The surface this antibody Fv covers is mostly helical, with a short loop at one side, and it mixes hydrophobic side chains with charged ones. It belongs to a TerB family tellurite resistance protein from a Cytophagales bacterium, and the sequence may represent just one domain.

Target: MFELFESKKTKQIQKHLRNMVILGASDGQLQQTEKEILLKIGTRHGLKKSAIEKIMANPGHKHLPLGKNNEERFQQVYDMVEMTLSDGIAHETELHFCVEMAEKLGFQKSVVGLLIRKISLSIIEGTDKETIKKEVIALLPSFAL

Starting binder: VH: EVKLEESGGGLVQPGGSMKLSCAASGFPFKKYKMDWVRQSPEKGLEWVAEIHSKSRNYAIHYAESVKGRFTVSRDDSKSSVYLQMNSLRAEDTGIYYCSGPLKEYWGQGTLVTVSA VL: QVVLTQSPGIMSASPGEKVTITCSASSSVSFIYWFQQKPGTSPKLWIYSTSFLASGVPARFRGSGSGTSYSLTISRMEAEDAATYYCQQDNYLPPTFGGGTKLEIK

Co-folded model of the target and the binder:
């Protein structure tokens, strides 16, 4: 059971990392600073450098669509933030990178920064995910697109 | 509610030592990096040190101006971060703040005065 | 280390005036922070990631810039905006602050 959870979590982490690579490369090649951030995020979650580099070389898809409804949009942003804050490391550079990736995904720049900060601070302050979801979804019609 | 409270400041002579404390509450302190920042009229705001969480092996970095003289530490069981200041100089005078995650949380500051 | 130079060091503005404070970096950074500080209080995060307002910051504030050139703008000065404003970079160790801009109300 423990090994099954690790395999499932590892695949989920790889999926989220792959999505960030696709977004970062959507307007050209990944910048060196973006590659460094993706390596940091991936290795922090236990991925080998070679696996991360393989994902960056061949992410599979060319585009990722913005979620079709508020539930999906919340989940997209929450996953980015949670992966960045996983293990309790609050890296402002990495959260700024999340803002850039969400913008490339289709969020309004001025709006998504506020959402990412609200999610980040709520997680830090110990607010449960369902409460965060309710509060953020109530704001999403005002902030998306 | 997140709260950071510095203590331990006061008057000290050059060459002396002092230990500052910062007590944290309202968030899972052990998961997050903590910083010390100081402020003086002459130099304004100046970052002093950072100490990372256990997941980053408690990695520590110092401003060059304090390296070798100051030691930052943390006690996760007490939700506290500390700054041991040795070989104090007049230019170390200032208000010392502890700062929490994402630059959102600051204590009220504690005054350190280094004067003959 | 990245040196941040703020300009002006001190300025006054009348109510309703547009205010612009600049922050120039000695080498390129990805984004900056702005802090507001009033006498006797700790710094408050005001703008993060160059352009996003912190919680409770009035909409008349705007942050902008890239590379080595950044600014904080107040579209219409109000008395409560009188404070000292600091920019900060934390993209490279050591994190560094600008020298501050003291904004006074006329």
């Amino acid at each position: 059971m423990f090994e099954l959870f690790e395999s499932k979590k590892t695949k989920q982490i790889q999926k989220h990392l792959r999505n960030m690579v696709i977004l970062g490369a959507s307007d050209g090649q990944l910048q060196q600073t973006e590659k460094e951030i993706l390596l940091k995020i991936g290795t922090r979650h236990g991925l080998k450098k070679s696996a991360i580099e393989k994902i960056m070389a061949n992410p599979g898809h060319k585009h990722l669509p913005l979620g079709k409804n508020n539930e999906e949009r919340f989940q997209q942003v929450y996953d980015m933030v949670e992966m960045t804050l996983s293990d309790g490391i609050a890296h402002e550079t990495e959260l700024h990178f999340c803002v850039e990736m969400a913008e490339k995904l289709g969020f309004q720049k001025s709006v998504v920064g506020l959402l990412i900060r609200k999610i980040s601070l709520s997680i830090i302050e110990g607010t449960d995910k369902e409460t965060i979801k309710k509060e953020v979804i109530a704001l999403l019609p005002s902030f998306a697109l | 509610e997140v709260k950071l409270e510095e203590s331990g400041g006061g008057l000290v002579q050059p060459g002396g030592s002092m230990k500052l404390s910062c007590a944290a509450s309202g968030f899972p302190f052990k998961k997050y990096k903590m910083d010390w920042v100081r402020q003086s009229p002459e130099k304004g705001l100046e970052w002093v040190a950072e100490i990372h969480s256990k997941s980053r092996n408690y990695a520590i970095h110092y401003a060059e101006s304090v390296k070798g003289r100051f030691t930052v530490s943390r006690d996760d069981s007490k939700s506290s971060v500390y700054l041991q200041m040795n070989s104090l100089r007049a230019e170390d005078t200032g208000i010392y703040y502890c700062s929490g995650p994402l630059k959102e949380y600051w204590g009220q500051g504690t005054l350190v005065t280094v004067s003959a | 280390q990245v040196v941040l130079t703020q300009s002006p060091g001190i300025m006054s503005a009348s109510p309703g005036e547009k205010v612009t404070i600049t922050c120039s970096a000695s080498s390129s950074v990805s984004f900056i922070y702005w802090f507001q500080q009033k006498p006797g209080t700790s710094p408050k995060l005001w703008i993060y990631s160059t352009s996003f307002l912190a919680s409770g910051v009035p909409a008349r504030f705007r942050g902008s810039g890239s590379g080595t050139s950044y600014s904080l703008t107040i579209s219409r000065m109000e008395a409560e905006d009188a404070a000292t404003y600091y920019c900060q970079q934390d993209n490279y160790l050591p994190p560094t602050f600008g020298g501050g801009t003291k904004l006074e109300i006329k």

Every structure here is computed, and every verdict on binding comes from a prediction rather than a measurement. Binder residues carry H: for the heavy chain or L: for the light chain, numbered sequentially along each, while residues without a prefix are the target's. Each round builds on the best design so far and is compared with it.

Do H:K33N and H:P101L together make the binder stick better? No, predicted binding is worse, and both are dropped. Beforehand, H:K33 in CDR-H1 has no steady contact, while H:P101 in CDR-H3 rests against I124. The variant cannot be placed reliably on the target, so its contacts are unknown and neither change can be singled out.

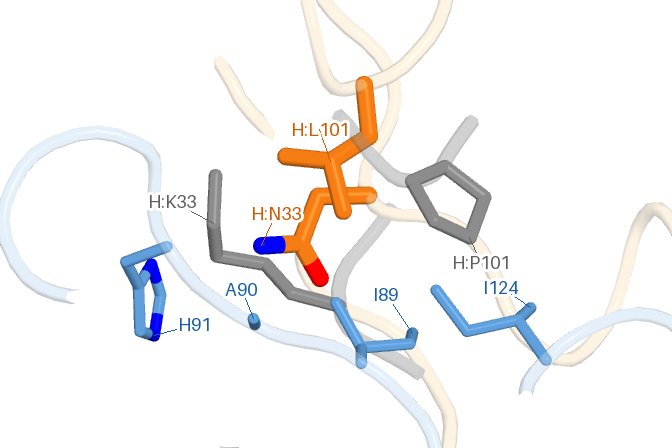
H:P101L and H:K33N are shown near I89, A90, H91 and I124, with old side chains gray, new ones orange and target residues blue. Throughout, dashed lines are the polar contacts of just the one model drawn; the text counts only contacts that most of the models share.

How would L:F31I with L:Y48D change the interaction? The pair is expected to weaken it and is not kept. L:F31 in CDR-L1 lies against E92, T93 and H96, while the framework residue L:Y48 leans on R117 and hydrogen-bonds to the G113 backbone. A short aspartate probably cannot do the tyrosine's job, but the modelled pose is uncertain and either change could be responsible.

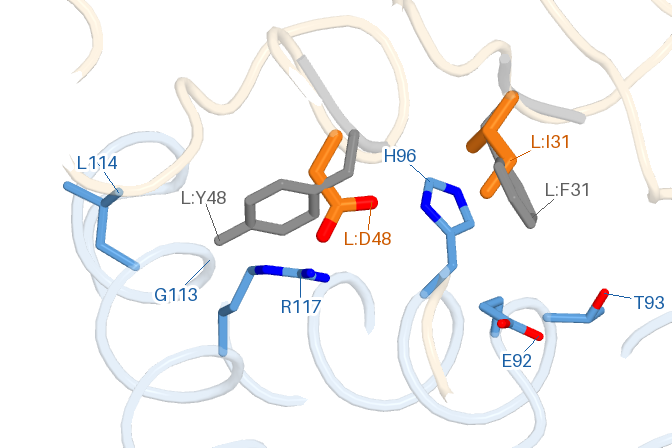
L:Y48D and L:F31I are laid onto the earlier design's pose, beside E92, T93, H96, G113 and R117.

What do H:P28L and L:S30K do to binding? They greatly enhance it in the prediction, and both are carried forward. The proline in CDR-H1 only grazes I124, whereas H:L28 forms a backbone-to-backbone hydrogen bond with it and nestles against G126. Leucine has the backbone NH that proline lacks, which may allow this bond. Nearby, H:F27 gains contact with E125, though H:R56 loses its bond to H91 and H:Y105 leaves L121. Neither serine nor lysine at L:30 touches the target steadily, but the credit belongs to the pair.

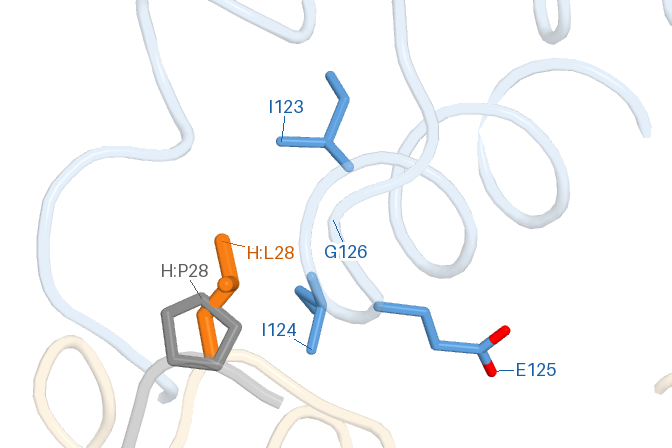
H:P28L is shown with I123, I124, E125 and G126.

Is L:K30L a gain, a loss or a wash? It is a large predicted loss, so lysine stays. That lysine has no steady contact to lose, and the leucine variant settles into no trustworthy pose, so contacts offer no explanation. This edge of CDR-L1 may prefer a polar side chain.

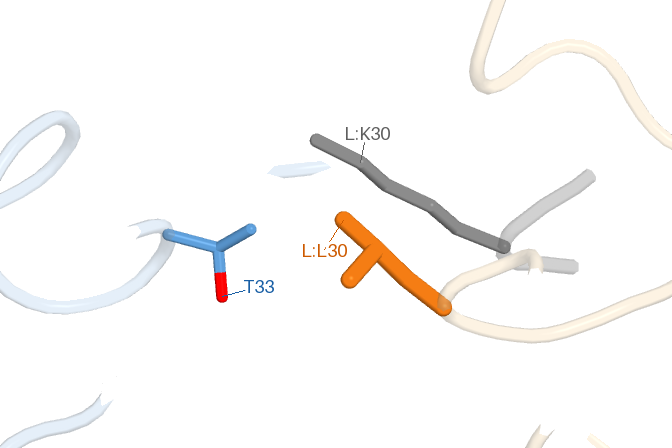
L:K30L is shown near T33.

Does H:L102F give a tighter grip? No, computed binding is worse, and leucine is retained. In CDR-H3, H:L102 sits among the hydrophobic L95, L121 and I124, with a backbone hydrogen bond to R117. Phenylalanine keeps that bond, L95 and I124, and trades L121 for L85, A90 and S120. Although it reaches further, a rigid ring may fit this pocket less comfortably.

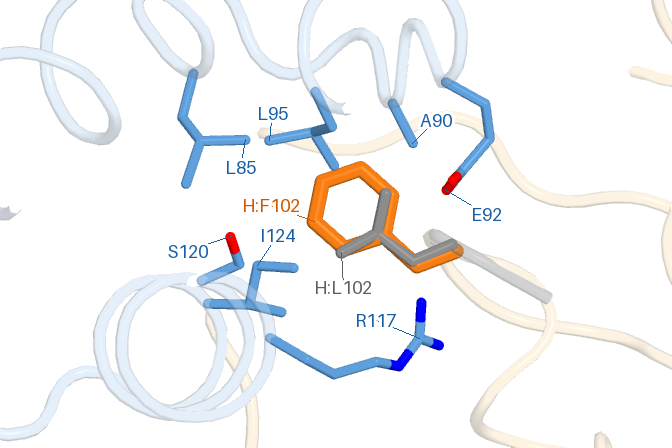
H:L102F is shown among L85, A90, L95, R117, S120 and I124.

How would H:P101I affect the interaction? It is predicted to weaken it sharply and is set aside. Both side chains press on I124, so the contacts do not account for the drop. Proline restricts the backbone and may hold CDR-H3 in a useful shape, which would also fit the earlier result involving H:P101L.

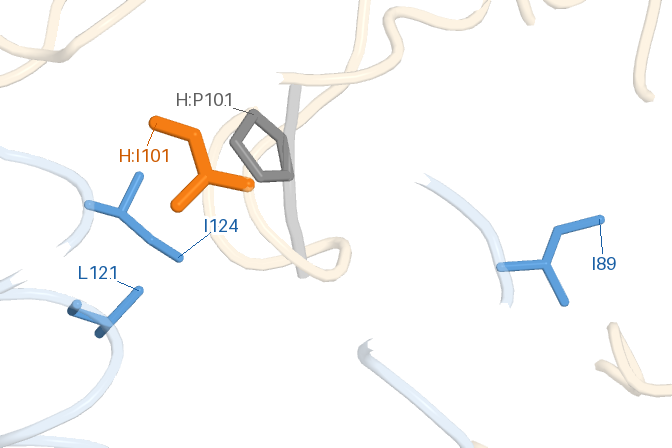
H:P101I is shown beside I89, L121 and I124.

What does H:L102R do to binding? It severely impairs modelled binding, so leucine stays. No dependable pose emerges to compare with leucine's fit against L95, L121 and I124. A plausible reading is that a long, charged side chain is costly to bury in this greasy pocket, especially near the positive R117.

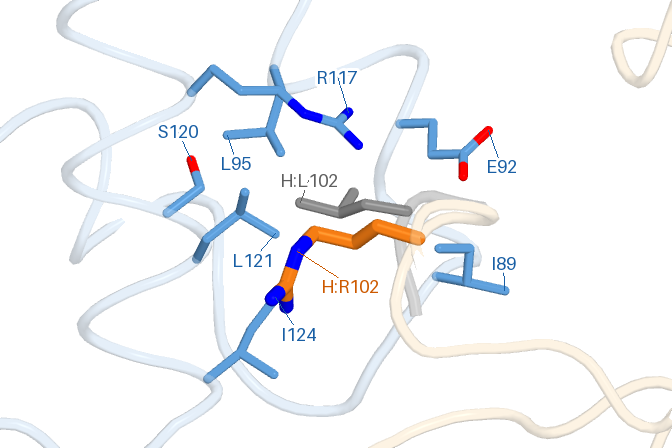
H:L102R is laid onto the earlier design's pose, among E92, L95, R117, L121 and I124.

Are H:L102Y and L:F52L together a gain, a loss or a wash? They are a predicted loss, and neither is kept. Tyrosine behaves like phenylalanine at H:102, reaching L85, A90 and S120 while giving up L121. In CDR-L2, L:F52 spans V99, K109 and G113, but the smaller leucine holds only V99. A poorly fitting ring and a shrunken contact patch could both contribute.

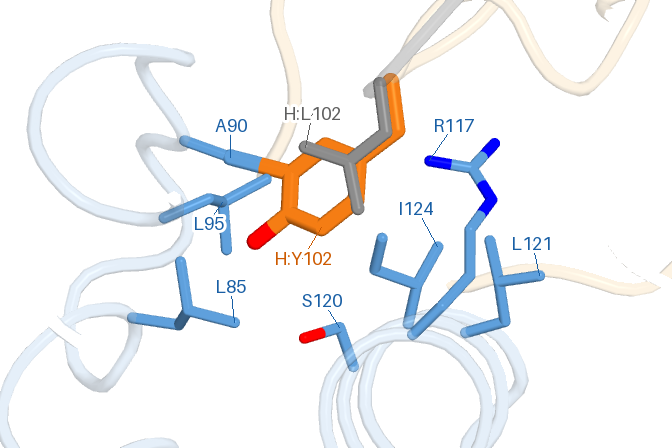
H:L102Y is shown among L85, A90, L95, R117, S120, L121 and I124.

Do H:G100A and L:F31Y help the binder hold on? No, predicted binding is worse, and the pair is dropped. Tyrosine keeps the ring's contacts with E92 and T93 and adds hydrogen bonding to T93, including its backbone, while H:Y105 regains L121. Position H:100 makes no steady contact either way. The contacts leave the loss unexplained, though replacing glycine could strain CDR-H3, and new hydrogen bonds must repay the cost of displacing water.

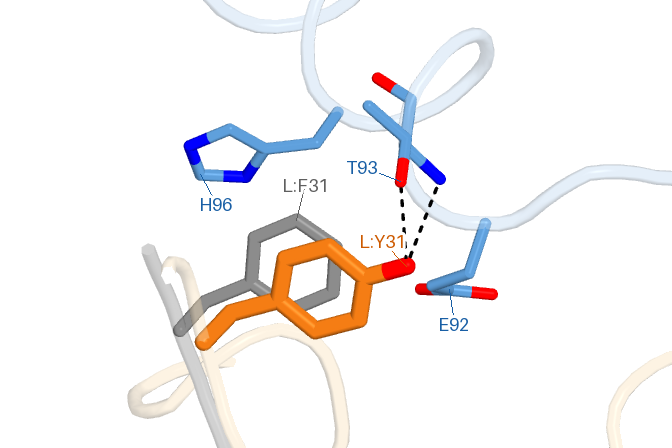
L:F31Y is shown with E92, T93 and H96.

How would L:L53D alter the interaction? It likely wouldn't, according to the prediction, and it is not adopted. This CDR-L2 leucine merely brushes L114, and aspartate makes no lasting contact. The position seems peripheral enough to tolerate a charge.

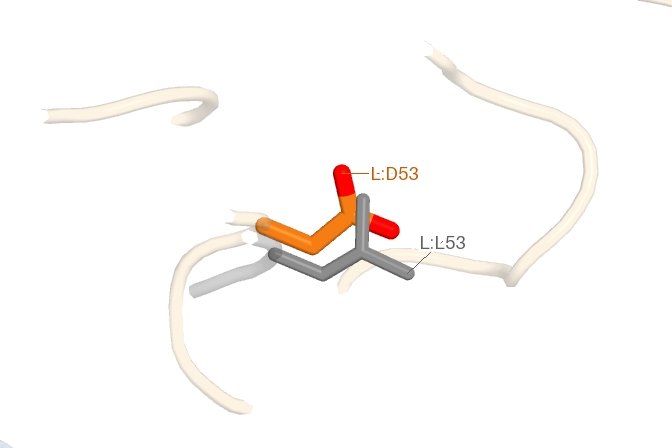
L:L53D is shown with no target residue close enough to draw.

What do L:F31S and L:F52Y do to binding? They leave computed binding about the same, so the best design so far stands. Serine gives up the ring's packing on E92 and T93, just skimming E92. Tyrosine at L:52 keeps V99 and G113 and exchanges K109 for H96, while L:S49 gains a backbone hydrogen bond to E92. Gains may offset losses, or the ring at L:31 may contribute little.

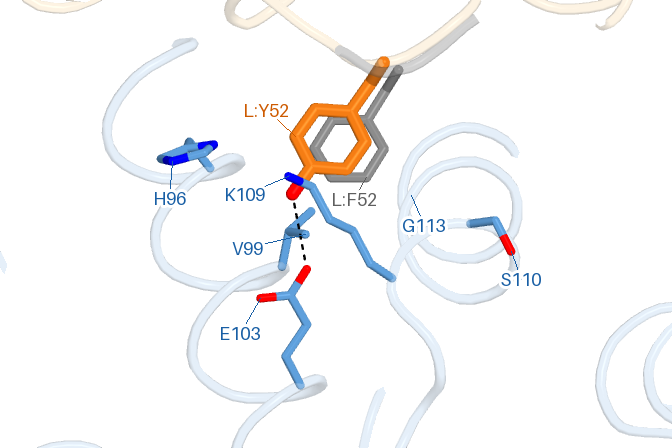
L:F52Y is shown with H96, V99, K109 and G113.

Gain, loss or wash for H:S55A with H:K103L? The prediction is a wash, and neither is carried forward. Alanine removes the hydrogen bond from H:S55 in CDR-H2 to D87, leaving only a faint touch. Neither lysine nor leucine at H:103 engages the target steadily, and H:Y105 picks up L121. The bond to D87 appears dispensable, at least in this combination.

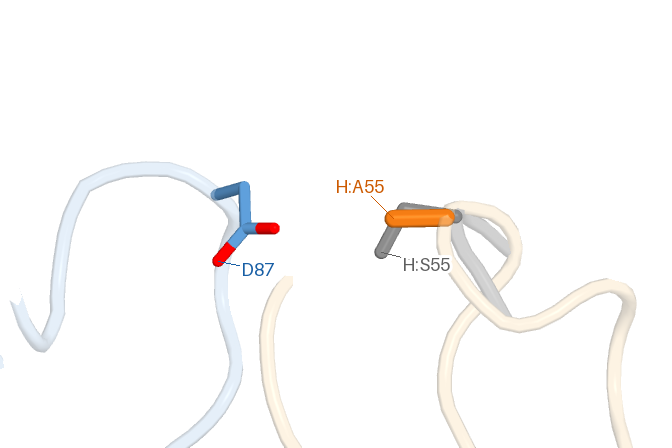
H:S55A is shown beside D87.

Does H:Y105I make the binder stick better? No, it worsens predicted binding, and tyrosine stays. At the end of CDR-H3, H:Y105 both lies against E125 and hydrogen-bonds to it. The shorter isoleucine has no hydroxyl and makes no steady contact. New packing on R117 by H:L102 and H:E104 apparently fails to compensate.

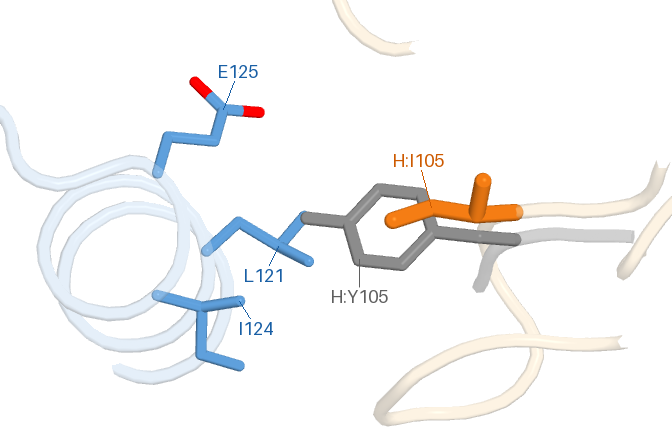
H:Y105I is shown near L121, I124 and E125.

How would L:F31L change the interaction? It is expected to strengthen it, and it joins the best design so far. Phenylalanine touches E92 and T93 at this stage, and leucine keeps both while also reaching H96, as the ring did in the starting design. Neighbouring L:K30 now settles onto T93. A compact, flexible hydrophobic side chain may suit this helix face better than a ring. Isoleucine, tyrosine and serine appeared here only alongside other changes, so they cannot be ranked cleanly against it.

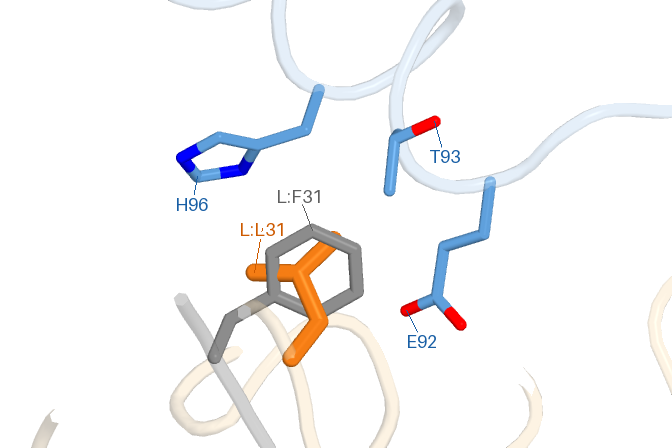
L:F31L is shown against E92, T93 and H96.

What do L:K30H and L:N91Y do to binding? They leave predicted binding roughly unchanged and are not kept. Histidine gives up the lysine's contact with T93 and only grazes T33. Meanwhile, tyrosine at L:91 in CDR-L3 rests on T93, which asparagine hardly reached. One contact may simply stand in for the other.

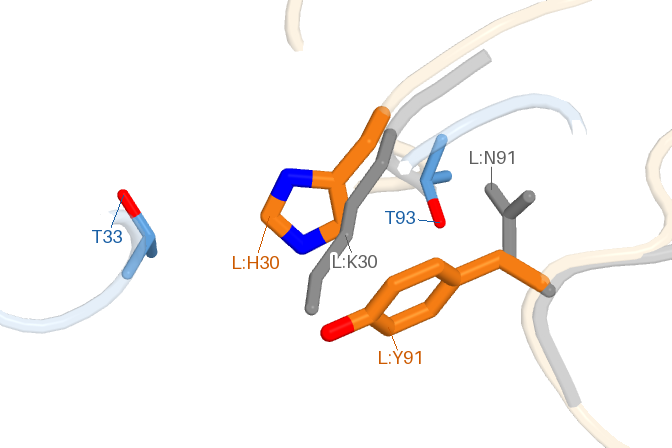
L:N91Y and L:K30H are shown with T33 and T93.

The best design overall carries H:P28L, L:S30K and L:F31L. It is predicted to bind far better than the start, with a confidently modelled interface.

Final binder: VH: EVKLEESGGGLVQPGGSMKLSCAASGFLFKKYKMDWVRQSPEKGLEWVAEIHSKSRNYAIHYAESVKGRFTVSRDDSKSSVYLQMNSLRAEDTGIYYCSGPLKEYWGQGTLVTVSA VL: QVVLTQSPGIMSASPGEKVTITCSASSSVKLIYWFQQKPGTSPKLWIYSTSFLASGVPARFRGSGSGTSYSLTISRMEAEDAATYYCQQDNYLPPTFGGGTKLEIK

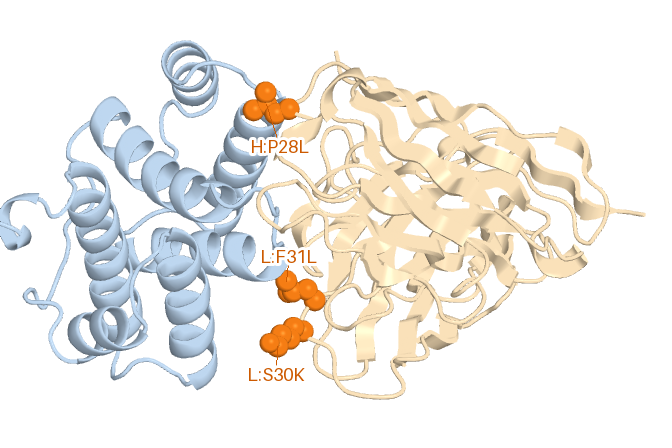
The final complex is shown with the target pale blue, the binder pale orange and the side chains that differ from the start as orange spheres.

For this target, the predictions favor a heavy chain that surrounds I124 and E125. That means proline at H:101, leucine in the hydrophobic pocket at H:102, and tyrosine at H:105 to hydrogen-bond with E125. Leucine at H:28 adds a backbone bond to I124, although its benefit is seen only together with L:S30K. H:F27 and H:Y32 also line I124, and H:E104 forms a salt bridge with R117, but no round tests them.

On the light chain, the predictions favor leucine at L:31 against E92, T93 and H96, with a polar residue such as lysine at L:30. Evidence from paired changes more tentatively supports keeping tyrosine at L:48 and an aromatic ring at L:52, both near G113. They argue against rings or arginine at H:102, isoleucine at H:101 or H:105, and leucine at L:30. Extra contacts alone are a poor guide here, since predicted binding seems to depend more on side chains that fit and a CDR-H3 loop that keeps its shape.